Editing a minibinder against a Paenibacillus DUF2508 protein

The target is a DUF2508 domain-containing protein from Paenibacillus.

Target sequence: MFFWKNAGRAVEKRTQMQKELEEEQIYLEIEKAKAEWERAVRQFEEAQGEDEIDYAIYVLEAAERKYQIHLKRAKRAGMKKSAVMDRGMSV

Starting binder sequence: SFAEELLRALREKVRDDPDMRELVRAIEKALREDAPLDPDPEDPLDQYIAILRAIRKVFRKQRGSSSGSAKLLKKLYRIVRTAYRRMVQ

Folding the sequences together gives this model.
């Protein structure tokens, strides 16, 4: 009885810890994608000449898409939009 | 909507520059034609990205026509980004 109850609580703690680790990973990827997007914005602002500007636009679009992908991940994981948006707002 | 507020800020900043006003009109047209017609009205980021995409689309159409256009589009991009940051902070 006691051993069986402790096994059930161990499973619950592992599942809770796995959820928290997954959410932390998603937050980290959002922060990384935000930083990459901020870098892409600076490169675009500094780019000179049409070829360099065109390249910078592709980089911007990829960074925006990556950021949106991770926000979608957060939504599927049930993370609160306000908490996720706070981490992603500085762009 | 959030997009309308961003576009209003853009129009106000460029009101005294005919060349920039023409670019803004082209951006608004691109936004109507190519963006999804119903971005999530409660998602400011989706609307902001749609406007940025419209700006870049106008720039690509004008590629090779004038180097001054690139500088104006960069200014428009910065104006929209600054307005977005102010509105979501």
């Amino acid at each position: 009885m006691f051993f069986w109850k402790n096994a059930g609580r161990a499973v619950e703690k592992r599942t809770q810890m796995q959820k928290e680790l997954e959410e932390e990973q998603i937050y980290l990827e959002i922060e990384k994608a935000k930083a990459e997007w901020e870098r892409a914005v600076r490169q675009f602002e500094e780019a000179q000449g049409e070829d360099e500007i065109d390249y910078a636009i592709y980089v911007l679009e990829a960074a925006e898409r990556k950021y949106q992908i991770h926000l979608k991940r957060a939504k599927r994981a049930g993370m609160k939009k306000s908490a996720v948006m706070d981490r992603g707002m500085s762009v | 909507s959030f997009a309308e507020e961003l576009l209003r800020a853009l129009r106000e900043k460029v009101r005294d520059d005919p060349d920039m006003r023409e670019l803004v009109r082209a951006i608004e047209k691109a936004l109507r034609e190519d963006a999804p017609l119903d971005p999530d009205p409660e998602d400011p980021l989706d609307q902001y990205i749609a406007i940025l995409r419209a700006i870049r689309k106008v720039f690509r159409k004008q590629r090779g026509s004038s180097s001054g256009s690139a500088k104006l589009l960069k200014k428009l991009y910065r104006i929209v980004r600054t307005a977005y940051r102010r509105m979501v902070q």

Every structure here is predicted, and every effect comes from comparing computed interfaces rather than from measurement.

1. Problem: What is the predicted effect of the binder edits P44E, R53Q and R56F on binding? Solution: Positive. On the binder's third helix, R56 formed salt bridges with target E61 and E64 and lay against I57. F56 instead rests on target F44, I57, L60 and E61, a largely hydrophobic patch that plausibly suits a ring. Binder positions 44 and 53 make little or no contact, though no edit is tested alone. This mutant becomes the working design.

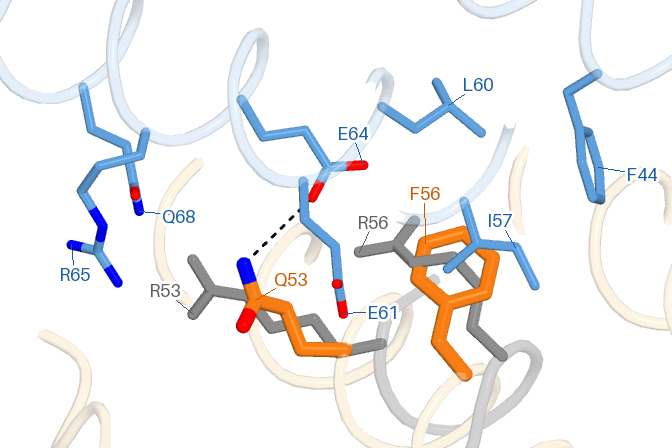
R56F and R53Q near target F44, I57, L60, E61 and E64, with old side chains gray, new ones orange and target residues blue. Throughout, dashed lines are the polar contacts of just the one model drawn; a bond that most other predictions lack is treated as absent in the text.

2. Problem: Is the L45W, F56K, R60I mutant predicted to bind the target more strongly? Solution: No, it appears to bind far more weakly, and no reliable complex emerges. Binder L45 nestled against target W37, Y67, M85 and M89, F56 covered the hydrophobic patch, and R60 paired with target E61. Added bulk, a charge on that patch or the missing salt bridge could each be responsible.

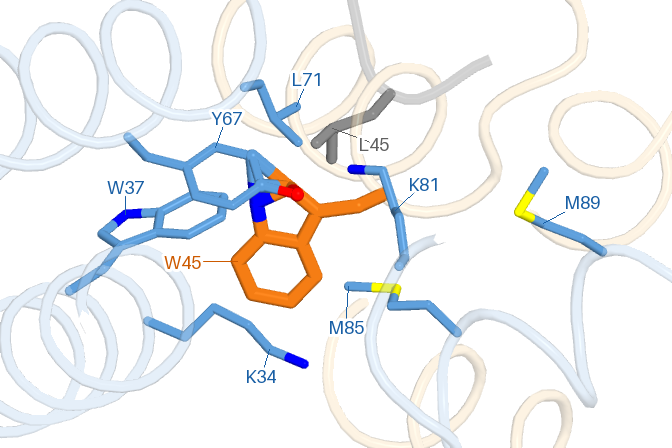
L45W among target W37, Y67, L71, M85 and M89.

3. Problem: Can you tell me if D46L, K74L and Y77M compromise predicted binding? Solution: Yes, severely. Binder K74, on the fourth helix, hydrogen-bonded to the target backbone at E45 and A47, which a leucine side chain cannot do. Both L74 and M77 retain only target F44, while binder position 46 trades a hydrogen bond to target Q68 for packing. The lost polar contacts may explain part of the drop.

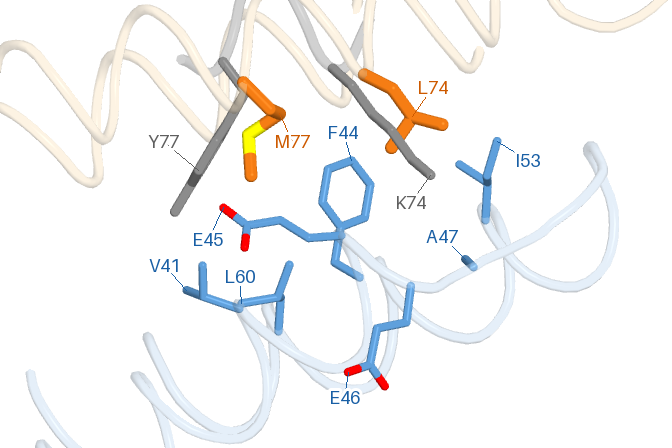
K74L and Y77M beside target V41, F44, E45 and A47.

4. Problem: How do F59N, R63Y and Y84L affect modelled binding? Solution: Very negatively, and the binder cannot be placed with confidence. Binder F59 covered target I53 and I57, R63 paired with target D54, and Y84 only grazed target M85. The first two edits remove a hydrophobic ring and a complementary charge, making them the likelier causes.

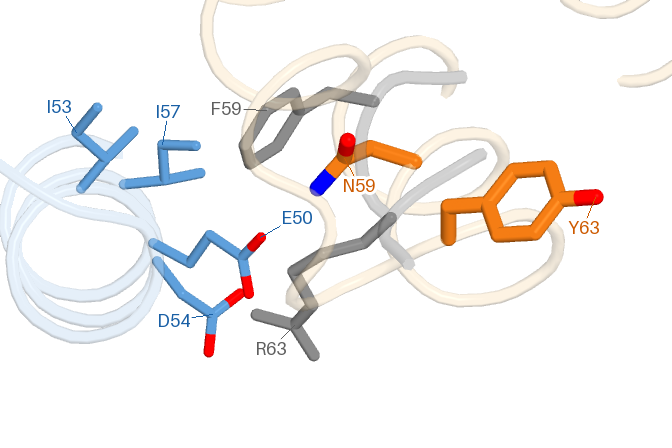
R63Y and F59N near target E50, I53, D54 and I57.

5. Problem: Is the Q53K, F56L, K74Q mutant expected to bind more strongly? Solution: No, it appears far weaker, with no trustworthy bound arrangement to inspect. Binder Q53 hardly met the target, whereas F56 spanned the hydrophobic patch and K74 bonded to the target backbone. Either of those sites could account for the loss, and this mutant cannot separate them.

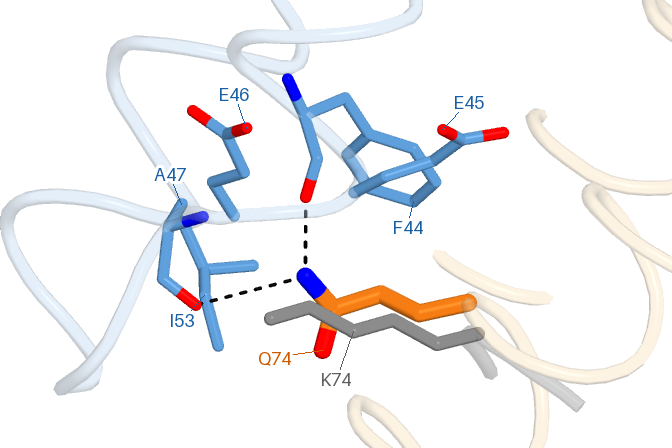
K74Q beside target F44, E45, A47 and I53.

6. Problem: Does F59Y compromise predicted binding? Solution: It doesn't; it strengthens it in the model. Binder Y59 sits on target I53 and I57 just as phenylalanine did, so its own contacts do not explain the gain. Among shifts elsewhere, binder Y77 gains a hydrogen bond to target W37 and contact with target L60. F59Y joins the working design.

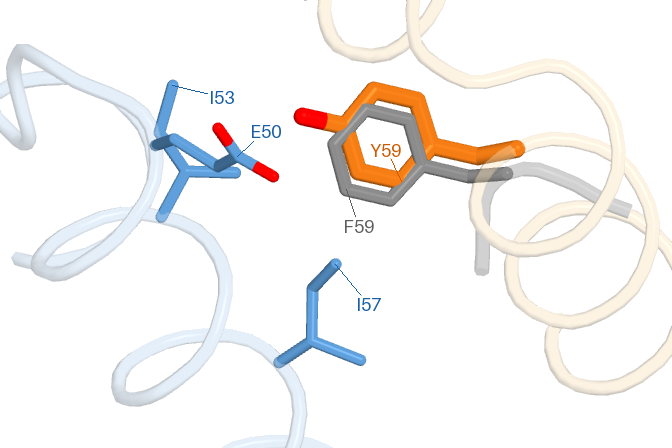
F59Y next to target E50, I53 and I57.

7. Problem: What is the computed effect of L52F, F56L and V88T on binding? Solution: Strongly negative. Binder F52 reaches target L60 and E64, but L56 keeps only target I57, giving up L60 and E61. Binder position 88 had little contact to lose. F56L has now appeared in two much poorer mutants, which suggests that leucine cannot replace the broad aromatic face.

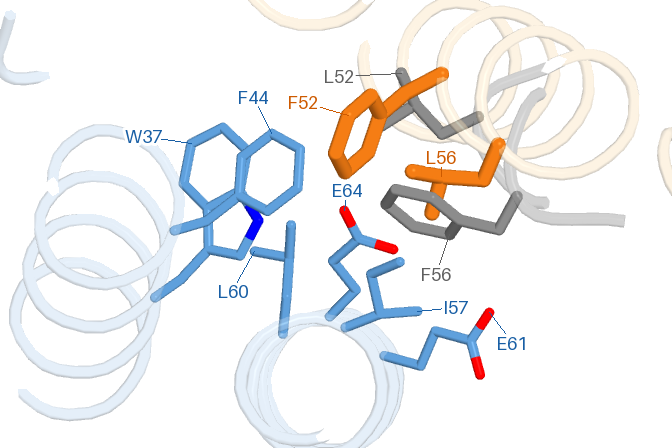
F56L and L52F against target I57, L60, E61 and E64.

8. Problem: Is the L7I, Q53K, R63K mutant predicted to bind more tightly? Solution: No, it appears much weaker. Binder position 53 loses its hydrogen bond to target E64, and K63 keeps the salt bridge to target D54 but not to E50. Binder L45 and Y48 also come off target W37. Position 7, on the binder's first helix, has no lasting target contact, so any effect there is probably indirect.

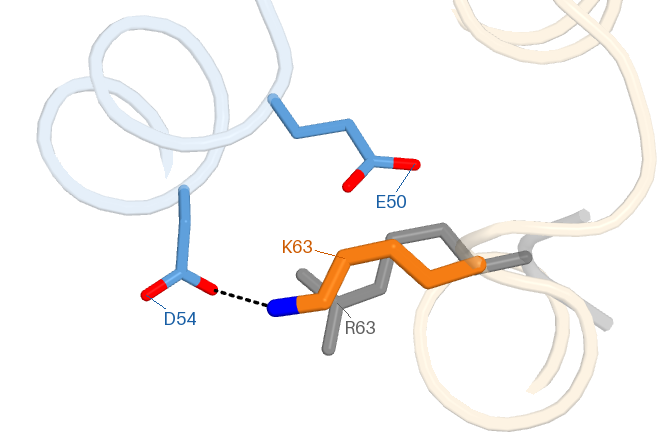
R63K facing target E50 and D54.

9. Problem: Can you tell me if Q53A, R60M and K74H compromise modelled binding? Solution: Yes, badly, leaving no dependable complex. Binder Q53 bonded to target E64, R60 to target E61, and K74 to the target backbone. Disturbing these polar links together may be too much for such an acidic surface.

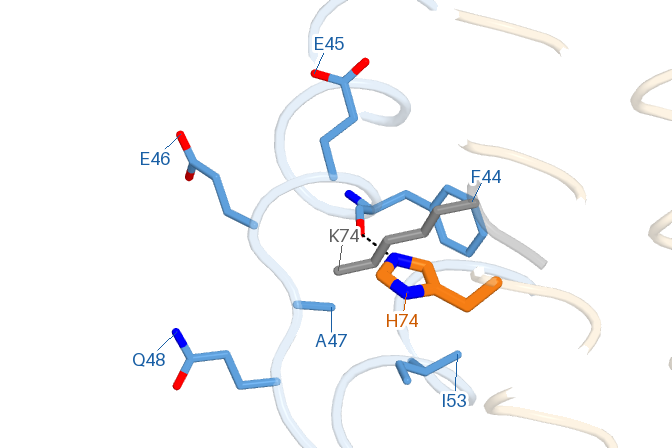
K74H near target F44, E45, A47 and I53.

10. Problem: What does R85E do to predicted binding? Solution: Negative. Binder R85, late in the fourth helix, leaned on V91 at the end of the target chain, and glutamate finds no stable partner. Losing that contact is a plausible cause, and the working design keeps arginine.

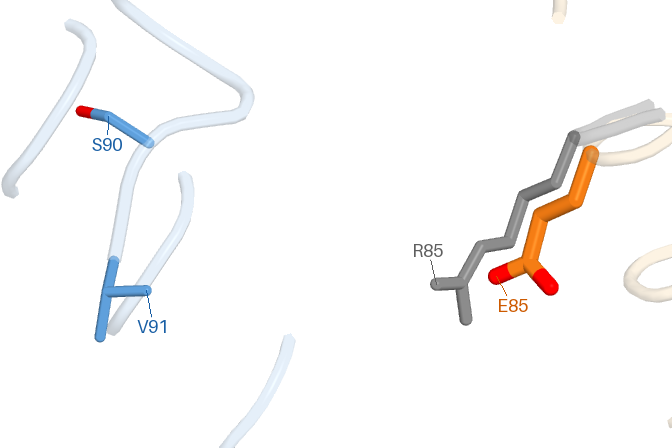
R85E by target S90 and V91.

11. Problem: Is the I49L, L52N, R60H mutant predicted to bind more strongly? Solution: Yes, it appears to. Binder L49 adds target Y67 to its contacts with W37, E64 and Q68. N52 hydrogen-bonds to target E64, which leucine merely brushed, and H60 lies against target Y58 while swapping the salt bridge with E61 for a hydrogen bond. Closer packing and a donor for the target's carboxylate may both help. All three edits enter the working design.

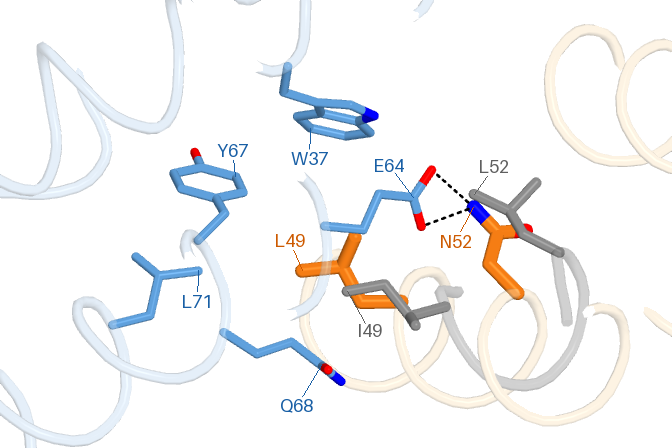
I49L and L52N among target W37, E64, Y67 and Q68.

12. Problem: Do L45D, Y59Q and R78Y compromise computed binding? Solution: Yes, they do. Binder D45 gains a salt bridge to target K81 but abandons the hydrophobic group of target Y67, L71 and M85. Q59 retains tyrosine's partners, while Y78 exchanges a salt bridge with target E45 for contacts with V41 and F44. The new interactions apparently fail to repay those lost.

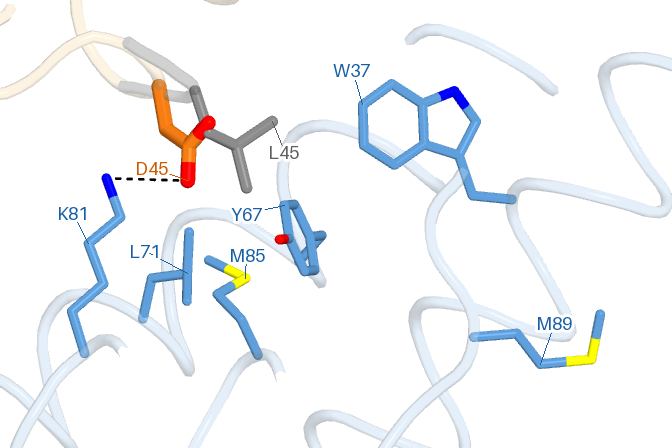
L45D amid target Y67, L71, K81 and M85.

13. Problem: What is the predicted effect of N52E on binding? Solution: Negative. Binder N52 hydrogen-bonded to target E64, whereas glutamate puts a negative charge beside it. Binder Y77 also loses its hold on E64, although Q53 gains a bond there. Since the edit stands alone, repulsion in place of a hydrogen bond is a reasonable explanation.

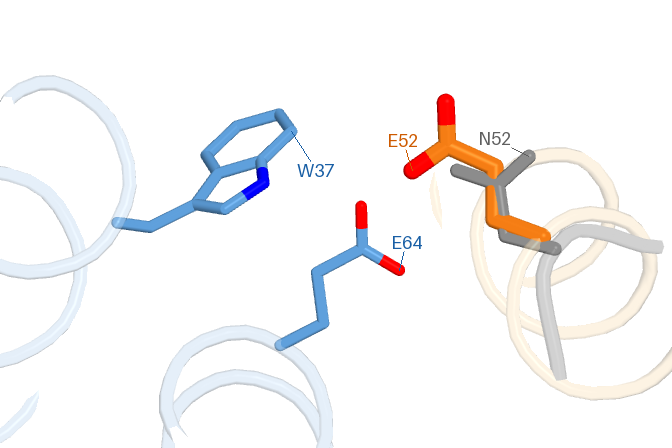
N52E beside target W37 and E64.

14. Problem: Is the R78K mutant expected to bind more strongly? Solution: No, it appears comparable. Binder R78 formed a salt bridge with target E45, and lysine makes no persistent contact. That bridge therefore seems dispensable, perhaps because binder K74 and R81 also engage target E45. The working design retains R78.

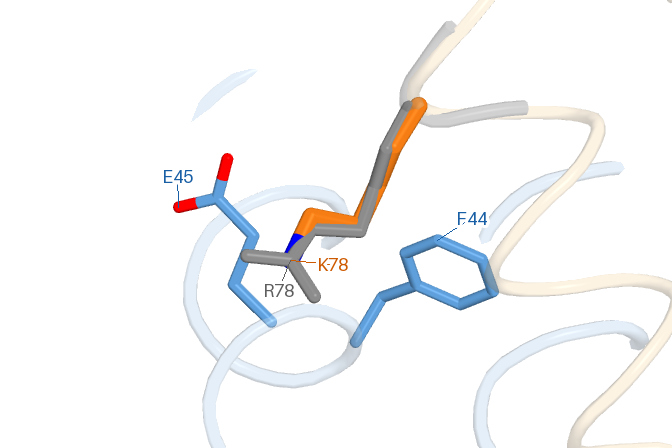
R78K near target F44 and E45.

15. Problem: Can you tell me if Q53G, F56H and Y77H compromise predicted binding? Solution: Yes, it is weakened. Binder G53 loses the hydrogen bond to target R65, and H56 leaves target I57 while bonding to E64. H77 still touches target F44 and L60 but lacks tyrosine's hydrogen bonds to W37 and E64. Smaller rings may cover this surface less well, and glycine may loosen the binder's helix.

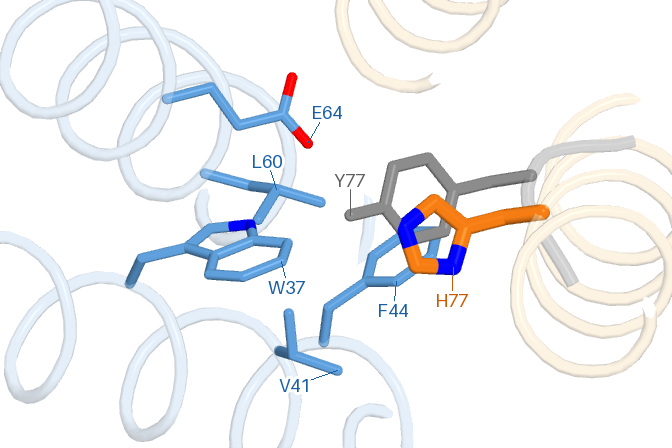
Y77H among target W37, F44, L60 and E64.

16. Problem: What is the modelled effect of R63K alone on binding? Solution: Neutral. Lysine in this binder loop preserves the salt bridge to target D54 and hydrogen-bonds to target Y58, where arginine packed. Either positive side chain seems to serve, hinting that mutant 8 suffered from its other edits or its different background. R63 stays.

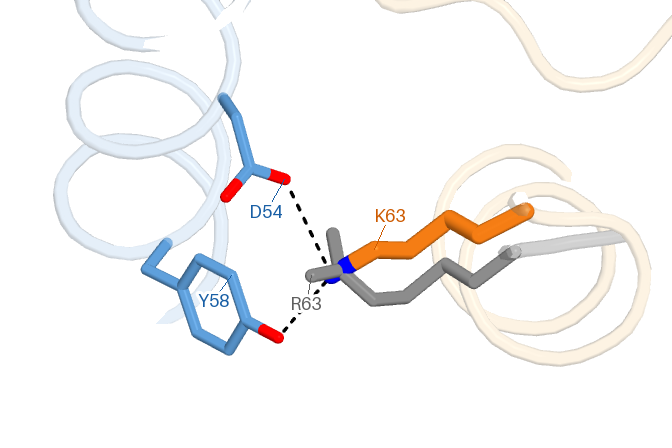
R63K next to target D54 and Y58.

17. Problem: Is the L73A, K74Q, R85E mutant predicted to bind more strongly? Solution: No, it appears comparable and is not carried forward. Binder A73 only skims target F44 and I57, but Q74 keeps hydrogen bonds to the target backbone at F44 and A47. Suitable hydrogen bonding may thus matter more there than charge, turning suspicion toward F56L in mutant 5. Binder R85 no longer has a regular target contact, which may be why R85E is tolerated here, unlike in mutant 10.

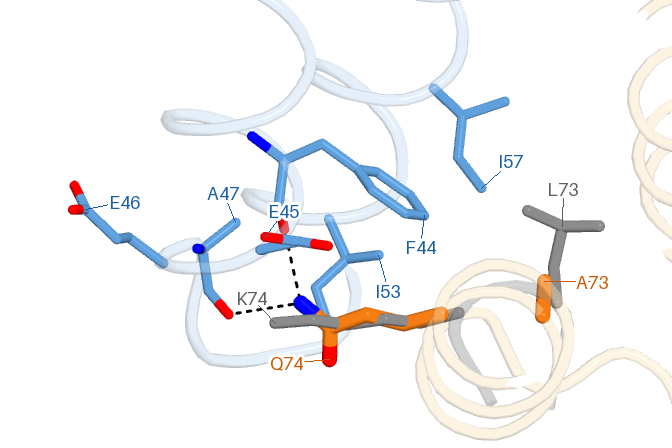
K74Q and L73A near target F44, A47, I53 and I57.

18. Problem: Do L49I, A70R and K71R compromise predicted binding? Solution: Yes, greatly. Binder I49 loses target E64 and Y67. The binder backbone at 70 and 71 stops hydrogen-bonding to target E50, although R70 forms a salt bridge with it, and binder L73 comes away from target F44 and I57. Poorer fit at either site could contribute.

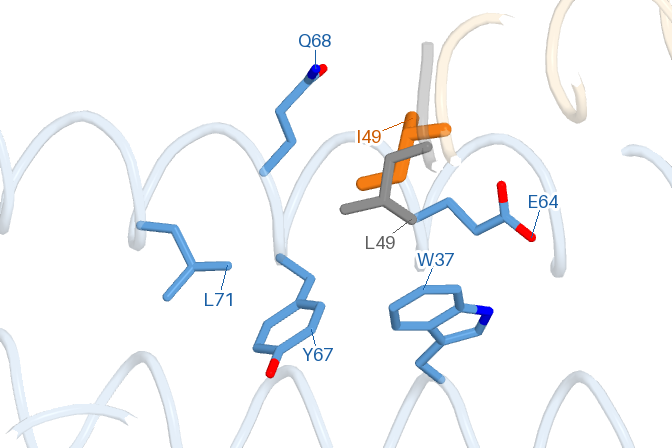
L49I beside target W37, E64, Y67 and Q68.

19. Problem: What is the computed effect of R63W, G68K and Y77A on binding? Solution: Strongly negative. Binder A77 keeps only target F44, losing the packing against L60 and the hydrogen bonds to W37 and E64. W63 touches target D54 without a salt bridge, and K68 finds no lasting partner. Removing the tyrosine and the charge at 63 probably both count, though neither is isolated.

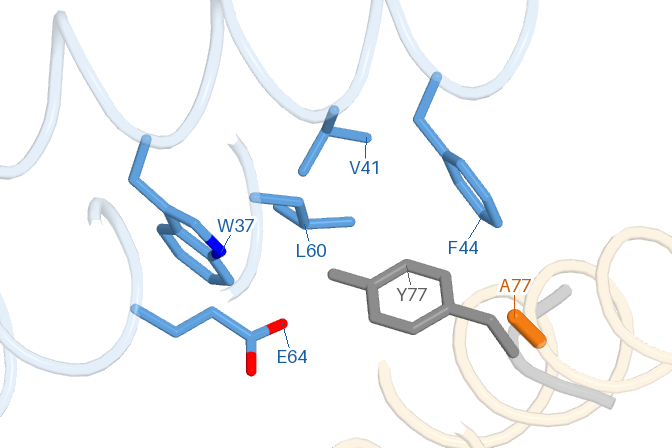
Y77A facing target W37, F44, L60 and E64.

The best design overall is mutant 11, which carries P44E, I49L, L52N, R53Q, R56F, F59Y and R60H. Its complex is modelled with confidence, and it is predicted to bind far better than the start.

Final binder sequence: SFAEELLRALREKVRDDPDMRELVRAIEKALREDAPLDPDPEDELDQYLAINQAIFKVYHKQRGSSSGSAKLLKKLYRIVRTAYRRMVQ

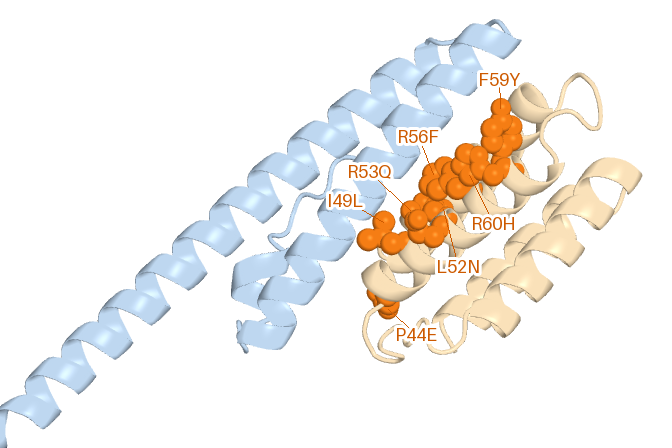
The whole final complex, with the target pale blue, the binder pale orange and side chains that differ from the start as orange spheres.

The predictions favor a binder whose third and fourth helices cover the target's hydrophobic residues and offer hydrogen bonds to the acidic ones around them. At the center, they favor phenylalanine at binder 56, over target I57 and L60, and tyrosine at binder 77, reaching target W37, F44, L60 and E64. Leucines at binder 45 and 49 suit the surface around target Y67, tyrosine at 59 suits target D54 and I57, and histidine at 60 fits target Y58 and E61.

For polar contacts, they favor neutral amides at binder 52 and 53 near target E64 and R65, a positive residue at 63 for target D54, and a flexible donor, lysine or glutamine, at 74 for the target backbone. Binder A70 and K71 are best left with their backbone bonded to target E50, while 78 accepts arginine or lysine.

They disfavor a negative charge at binder 52, and at 85 when that position reaches the target's tail. On the less direct evidence of combined edits, they also disfavor smaller or charged residues at 56, smaller or nonaromatic ones at 77, leucine or histidine at 74, and aspartate or tryptophan at 45.